# A minibinder for a molybdenum cofactor biosynthesis protein

Our target is a molybdenum cofactor biosynthesis protein from Actinomycetes, or possibly one domain of it.

Target sequence: MRAHLGLVGDRFHARPAHRRASVTVFAVESLEAITRELALAAVPNPLLPRRNVVLRGFPVDTLAATRLAAGALFSLDCGDGPVRFQANRPASPCGWMDEVLAPGAHRALRGRGGVRCEPLDDGVLRVGPAILVVDPA

Starting binder: QEKERVLVFVAGDSGLLVFPSRNSFASGLAAKYYKPNSEKYKKKLKEAWEKVKKSPNFTEEEKKAFKEIVDLILS

Predicted starting complex, target first:
């Protein structure tokens, strides 16, 4: 009941069709975790999950909306100024993750497949060091 | 506000994401001419590594981990 942004949930932007842009943000730590859990020889190439942004240093899955609460507001500043995001639903691992990453990866990524986020500002994200700021709840 | 230092390894298929995106027709043409894992991406990753390598804000362990992932992407 994500619509739920209204009171919680009846705010206009809670409806997915009203906000069309979606940027998936994913943590390298999730790949490292499945590497250990599945006993893989090496961490998979982080391009393989096909997420728009892959970063290390923050547990991004904690930003996602839940049934009872909107997702977090956060920003990323890669050196060209902050871009704010509304975190929305989890980005569920797709069923072909087993083929792309490793047998068992689809299930292993449950709950840690990243977050679908809506950009709120014009700006630029780039590879390299960045600052992530989570707005207070 | 809590600020967290993070390292970005992927930003789109070229190492750079611009907002707002181009309109869908123009973006489609631009995407048609960009190649994933391109020389532009390699350049962005090399620039990112130099920033991380010189930074006093990351430990040697963090720098090593960043370099290992960069090498994996480029392999």
């Amino acid at each position: 009941m994500r619509a739920h942004l209204g009171l919680v949930g009846d705010r206009f932007h809670a409806r997915p069709a009203h906000r069309r842009a979606s940027v998936t943000v994913f943590a390298v730590e999730s790949l490292e975790a499945i590497t250990r859990e599945l006993a893989l020889a090496a961490v998979p190439n982080p391009l393989l999950p096909r997420r728009n942004v892959v970063l290390r240093g923050f547990p991004v899955d904690t930003l996602a909306a839940t049934r009872l609460a909107a997702g977090a507001l956060f920003s990323l500043d890669c050196g060209d100024g902050p871009v704010r995001f509304q975190a929305n639903r989890p980005a569920s691992p797709c069923g072909w993750m087993d083929e792309v990453l490793a047998p068992g990866a689809h299930r292993a990524l449950r709950g840690r497949g990243g977050v679908r986020c809506e950009p709120l500002d014009d700006g630029v994200l780039r590879v390299g060091p960045a600052i992530l700021v989570v707005d207070p709840a | 506000q809590e600020k967290e230092r993070v390292l970005v390894f992927v930003a789109g298929d070229s190492g750079l994401l611009v907002f707002p995106s181009r309109n869908s027709f123009a973006s489609g043409l631009a995407a048609k001419y960009y190649k994933p894992n391109s020389e532009k991406y390699k350049k962005k990753l090399k620039e990112a590594w130099e920033k991380v390598k010189k930074s006093p804000n990351f430990t040697e362990e963090e720098k090593k981990a960043f370099k290992e992932i960069v090498d994996l992407i480029l392999s």

Every structure and outcome here is computed, and none has been checked by experiment.

## The first strand and its neighbors

We begin with glycine in place of the binder's Phe9 and tyrosine in place of Leu72. Phe9, on the first strand, rests against the target's Val28, Leu55 and Arg56, while Leu72, on the third helix, meets Asn45 and Pro46. The variant is predicted to bind far worse, so the starting design remains our template, the best design so far. No reliable pose emerges. Glycine may weaken both packing and strand, though tyrosine could share the blame.

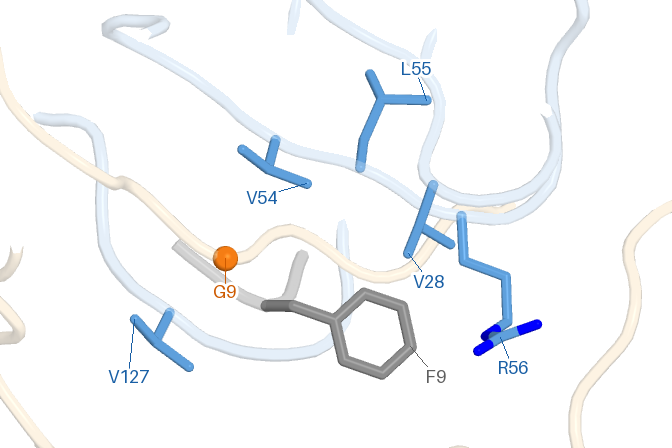
Glycine in place of Phe9 near the target's Val28, Leu55 and Arg56, with the old side chain gray, the new residue orange and the target blue. The close-ups each come from a single predicted structure, whose polar contacts are dashed; the text counts only contacts that most of the models share.

Now put leucine in place of both Phe9 and Pro20, a loop residue touching the target's Asp122. Predicted binding is again far worse. The pose shifts, Leu20 makes only glancing contact, and Leu9 keeps Val28 but loses Leu55 and Arg56. Leucine may be too small to replace the ring.

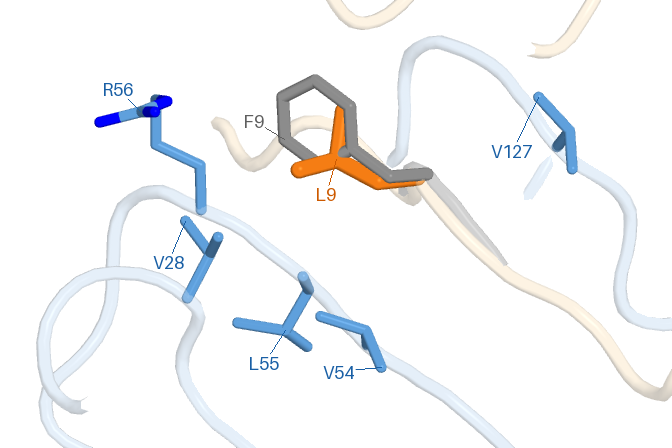
Leucine in place of Phe9, beside the target's Val28, Leu55 and Arg56.

Next come asparagine in place of Ala11 and isoleucine in place of Leu16. Both old residues touch the target's Arg126, and Leu16 also reaches Val124. The prediction hardly moves, and the template stays. Asn11 hydrogen-bonds to the target backbone at Leu47 and Arg51, while Ile16 loses Val124, so gains and losses may cancel.

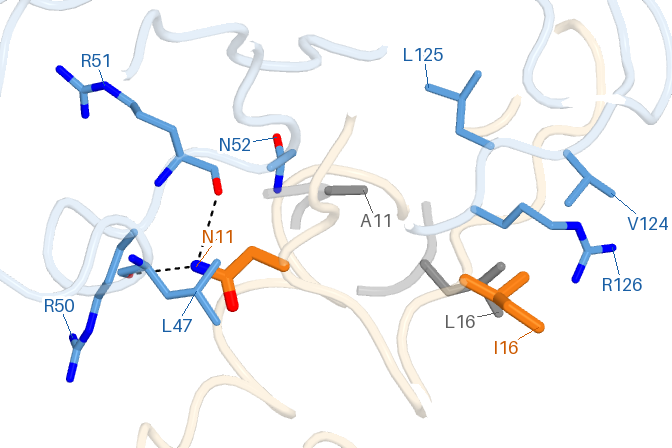
Asparagine in place of Ala11 and isoleucine in place of Leu16, overlaid near the target's Leu47, Arg51, Val124 and Arg126.

## The helices and the second strand

Consider phenylalanine in place of Tyr33, a first-helix residue with no lasting target contact, and isoleucine in place of Leu72, beside the target's Asn45 and Pro46. This variant is predicted to bind better and becomes the template. Phe33 lies against the target's Arg50, and Ile72 trades Pro46 for Val43. Either new nonpolar contact could be responsible.

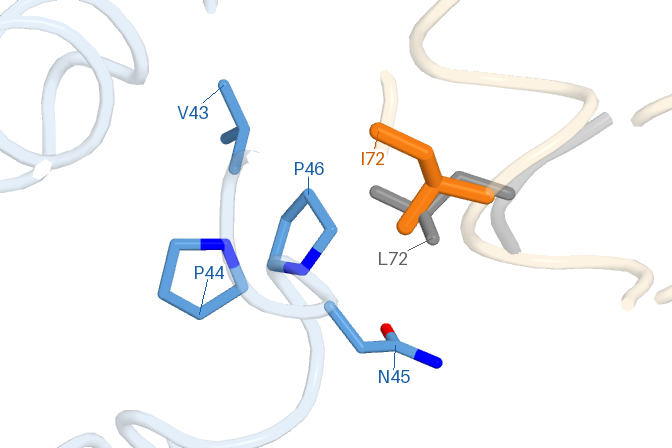
Isoleucine in place of Leu72, along the target's loop from Val43 to Pro46.

What about lysine in place of Ser21 and asparagine in place of Tyr34? Both sit in loops, Ser21 without a regular partner and Tyr34 just brushing the target's Arg50. Predicted binding is about the same, and neither is kept. The new residues make no consistent contact, so probably little is at stake.

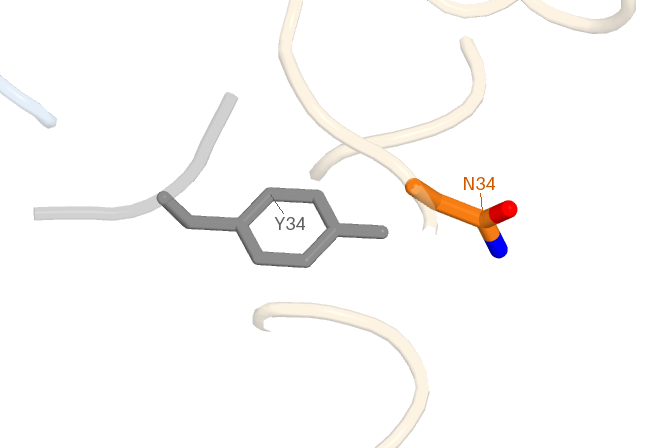
Asparagine in place of Tyr34, overlaid, with no target residue near enough to draw.

Take leucine in place of Phe19 and phenylalanine in place of Val52. From the second strand, Phe19 nestles among the target's Val23, Val83, Phe85, Pro119 and Leu125; Val52, on the second helix, touches Pro129. The variant is predicted to bind worse. Phe52 still meets Pro129, but Leu19 packs only against Phe85 and Leu125, suggesting an underfilled hydrophobic pocket.

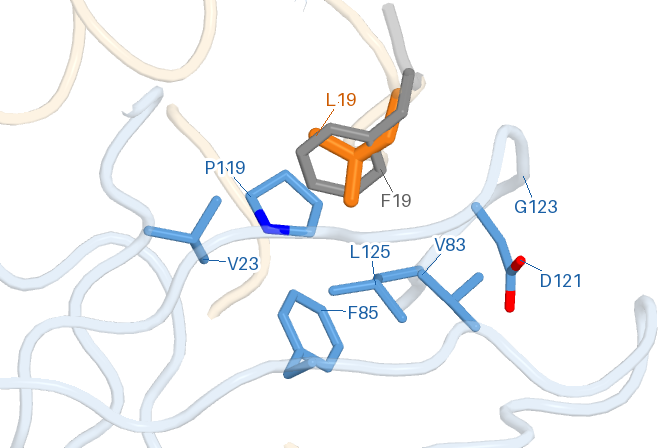
Leucine in place of Phe19, among the target's Val23, Val83, Phe85, Pro119 and Leu125.

Now we have methionine in place of that same Phe19, and tryptophan in place of Val8, which touches the target's Val127 and shares a backbone hydrogen bond with Gly128. The model predicts far worse binding. The pose shifts, Met19 only grazes Pro119, and Trp8 leaves its partners for Val28. Crowding at the strand and an emptied pocket may both contribute.

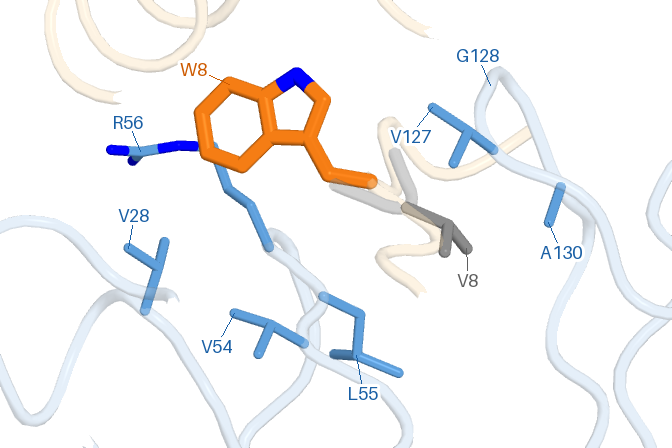
Tryptophan in place of Val8, near the target's Val28, Val127 and Gly128.

Next, tyrosine returns in place of Phe33, against the target's Arg50, with serine in place of Ile72, against Val43 and Asn45. Binding is expected to be worse. Tyr33 and Ser72 only skim Arg50 and Val43, respectively. Small, polar serine probably cannot supply isoleucine's packing, although its effect is not isolated.

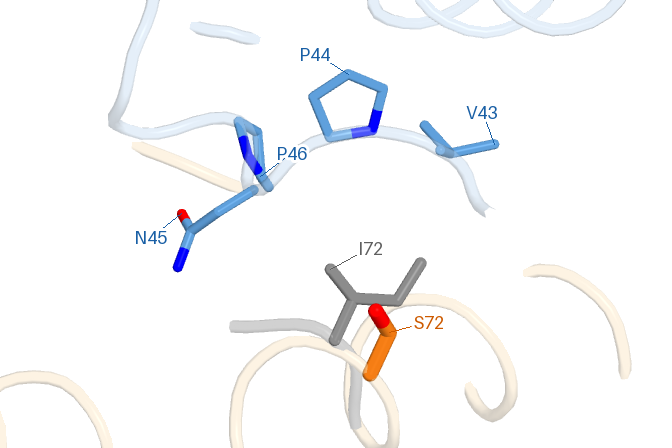
Serine in place of Ile72, beside the target's Val43 and Asn45.

## Around the edges

Here we have leucine in place of Phe25, a loop residue with no settled contact, and lysine in place of Phe33, beside the target's Arg50. The variant is predicted to bind much like the template, which stays. Leu25 finds the target's Ala21, while Lys33 lets go of Arg50. Either one offsets the other, or the ring at 33 matters little.

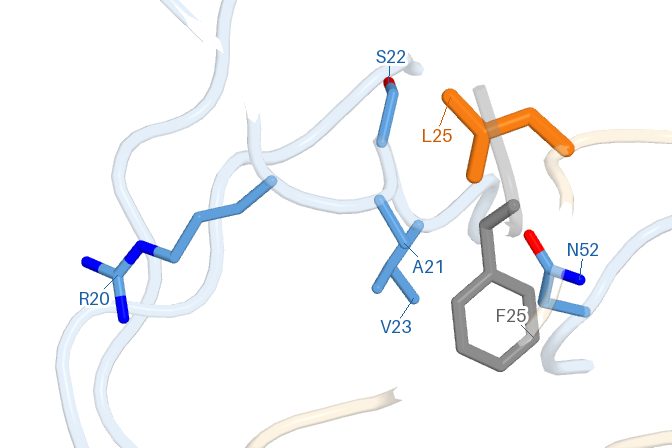
Leucine in place of Phe25, near the target's Arg20, Ala21 and Ser22.

Then come threonine in place of Glu2, whose backbone bonds to the target's Val134, and tryptophan in place of Ala30, which has no regular partner. Predicted binding is essentially unchanged, and neither is carried forward. Thr2 keeps the bond and adds packing on Val134, while Trp30 brushes Arg50. Such peripheral contacts seem to count for little.

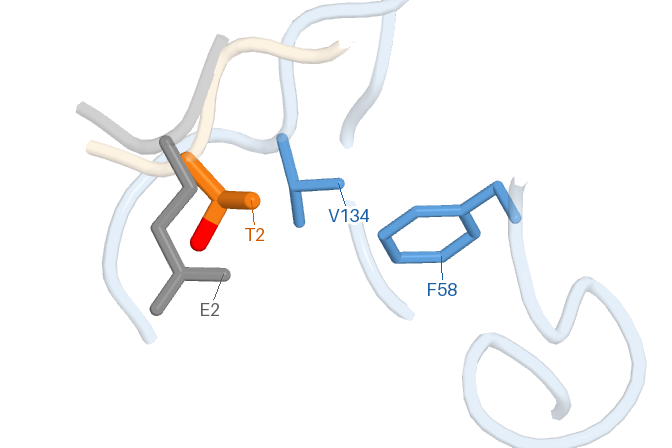
Threonine in place of Glu2, near the target's Phe58 and Val134.

## Along the paired strands and nearby helices

Now take glutamate in place of Val6 and tyrosine in place of Val8. These first-strand valines cover the target's Gly57, Ala130, Leu132 and Val127. The variant is predicted to bind far worse. It has no dependable pose to inspect, but burying a charge and a large ring where compact valines fit would plausibly disrupt the pairing.

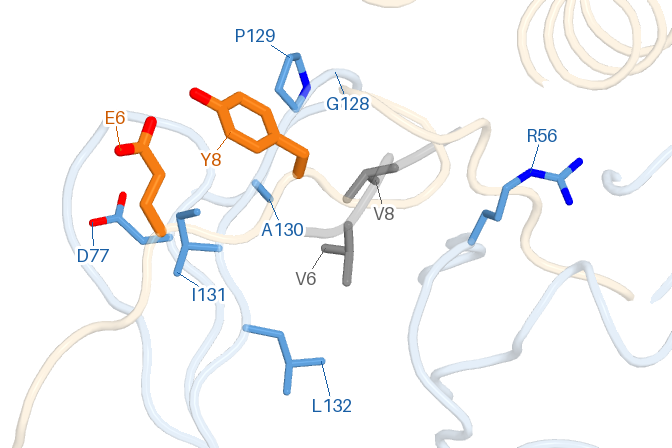
Glutamate in place of Val6 and tyrosine in place of Val8, laid onto the earlier pose near the target's Gly128, Ala130 and Leu132.

Consider histidine in place of Ala11, next to the target's Arg126, and glutamine in place of Phe33, next to Arg50. The prediction is for worse binding. His11 bonds to the backbone of the target's Leu47, and Gln33 scarcely reaches Arg50. Meanwhile the binder's Phe9 loses Leu55 and Arg56, so histidine's bulk may unsettle the strand where the smaller asparagine is tolerated.

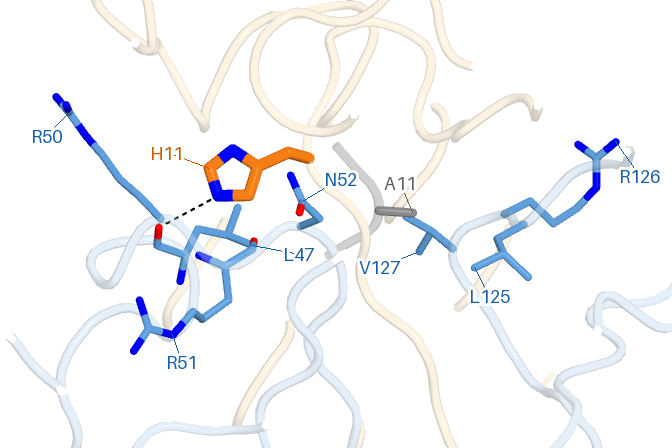
Histidine in place of Ala11, near the target's Leu47, Arg50, Asn52 and Arg126.

Next is aspartate in place of Ala31, a first-helix residue without a steady partner, and leucine in place of Val52, on the target's Pro129. This variant is predicted to bind worse. Asp31 only approaches the target's Arg50, and Leu52 keeps Pro129. The contacts offer no clear explanation.

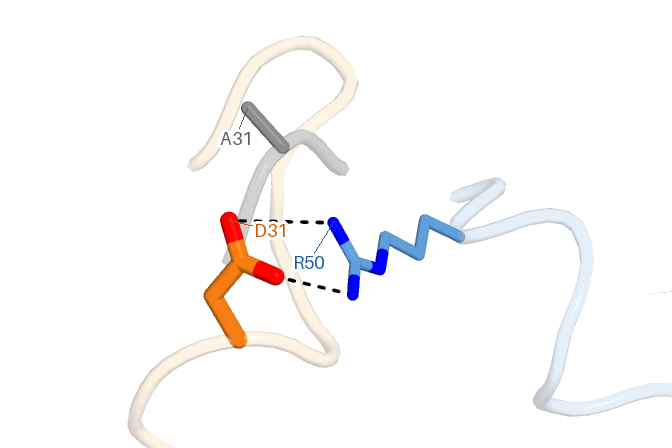
Aspartate in place of Ala31, overlaid near the target's Arg50.

Now methionine goes in place of Glu2, paired with the target's Val134, and aspartate in place of Val10, which lies on Leu47 and Val54. Predicted binding is far worse. Met2 adds packing and Asp10 keeps its neighbors, but the pose shifts and the binder's Gly12 and Gly15 lose their backbone bonds to the target. A charge in a hydrophobic site is the likelier cause.

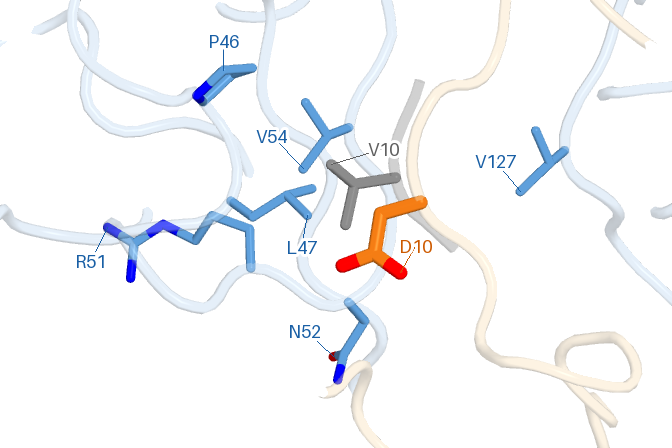
Aspartate in place of Val10, beside the target's Leu47 and Val54.

Take isoleucine in place of Glu4, which touches the target's Phe58 and pairs with Leu132, along with phenylalanine in place of Ala31. The variant is predicted to bind far worse. It adopts a different pose, with Phe31 finding no stable partner and Ile4 bonding to the target's Ala130, formerly paired with Val6. The strand appears to have slipped out of register.

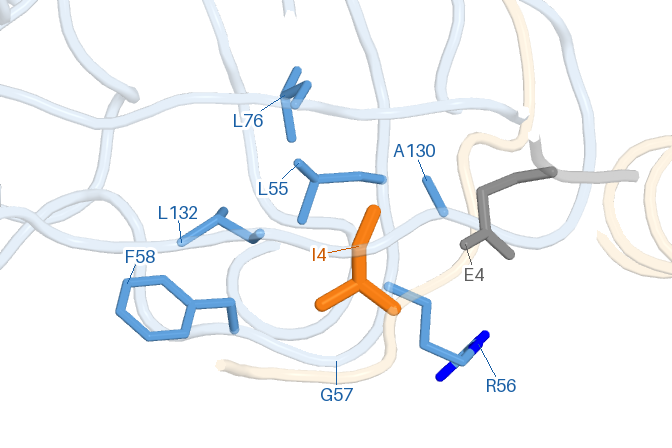
Isoleucine in place of Glu4, overlaid near the target's Phe58, Ala130 and Leu132.

Then we have histidine in place of that same Glu4 and phenylalanine in place of Leu7, which touches the target's Pro129 and pairs with Arg56. Predicted binding is better, and this becomes the template. Both backbone bonds survive, while His4 adds packing on Leu132 and Phe7 on Gly128. The rings may cover more surface without disturbing the pairing, though we cannot divide the credit.

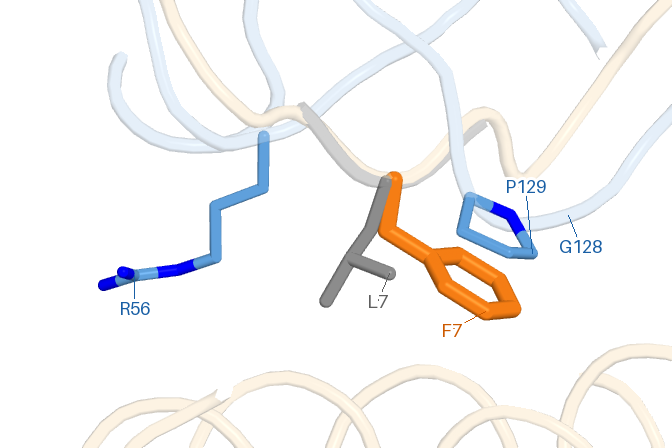
Phenylalanine in place of Leu7, beside the target's Arg56, Gly128 and Pro129.

Consider asparagine in place of Ala31, now grazing the target's Arg50, and glutamate in place of Tyr41, a second-helix residue brushing Leu47 and Val127. This variant is expected to bind worse. Both new residues make only faint contact, and the binder's Phe9 and Ile69 lose some packing. The effect may be indirect, through the binder's own fold.

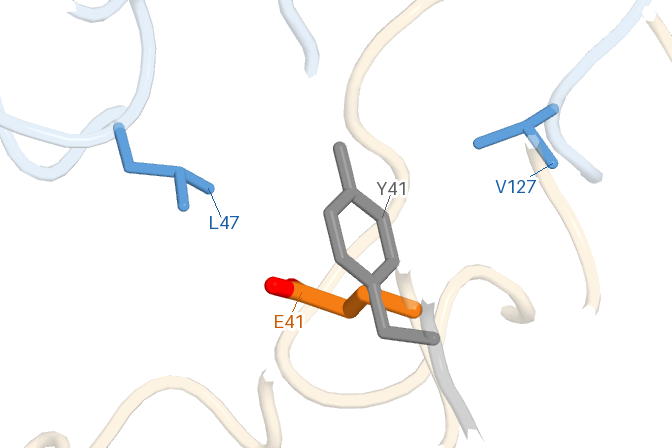
Glutamate in place of Tyr41, near the target's Leu47 and Val127.

Now put glutamine in place of Phe9, against the target's Val28, Leu55 and Arg56, and tryptophan in place of the unengaged Phe25. The model predicts far worse binding. Trp25 only skims the target's N-terminal stretch, and Gln9, like leucine earlier, loses Leu55 and Arg56. The shared loss suggests that this site needs the ring.

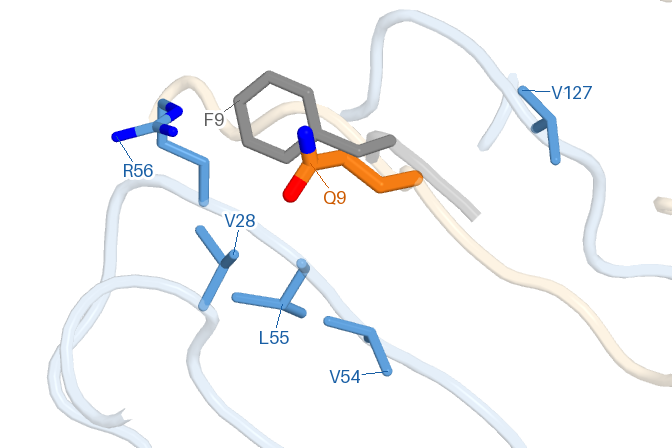
Glutamine in place of Phe9, beside the target's Val28, Leu55 and Arg56.

## The whole interface

The best design carries His4, Phe7, Phe33 and Ile72. It has a confidently modelled interface and is predicted to bind better than the starting design.

Final binder: QEKHRVFVFVAGDSGLLVFPSRNSFASGLAAKFYKPNSEKYKKKLKEAWEKVKKSPNFTEEEKKAFKEIVDIILS

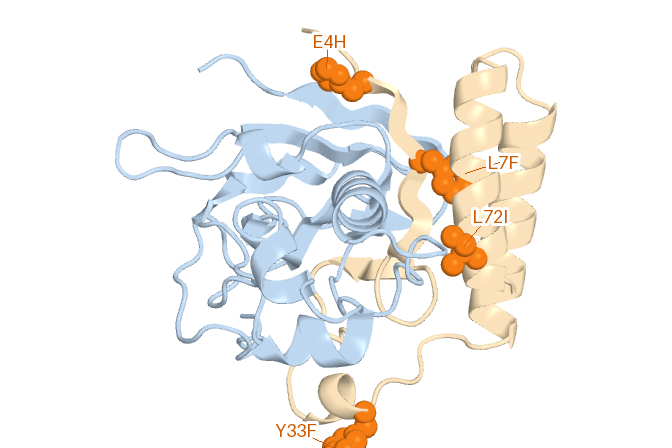
The final complex, with the target pale blue, the binder pale orange and the changed side chains as orange spheres.

So what does this target want? The predictions favor a first strand whose backbone pairs with the target at Val54, Arg56, Gly128, Ala130 and Leu132, and a second that pairs at Gly123 and Leu125. They favor compact, nonpolar valines at binder positions 6, 8 and 10, with phenylalanine at 9 against the target's Val28 and Leu55, and at 19 in the pocket around Phe85. Histidine at 4 and phenylalanine at 7 are favored as a pair. So are phenylalanine at 33 and isoleucine at 72, although the former's contact with the target's Arg50 does not persist in the final model.

Because replacements come in pairs, the cautions are inferences. The predictions argue against charge at binder positions 6 and 10, large rings at 8, giving up the ring at 9 or 19, and serine or tyrosine at 72. Every variant that enlarges Ala31 or Val52 is also predicted to bind worse, so both are best left small.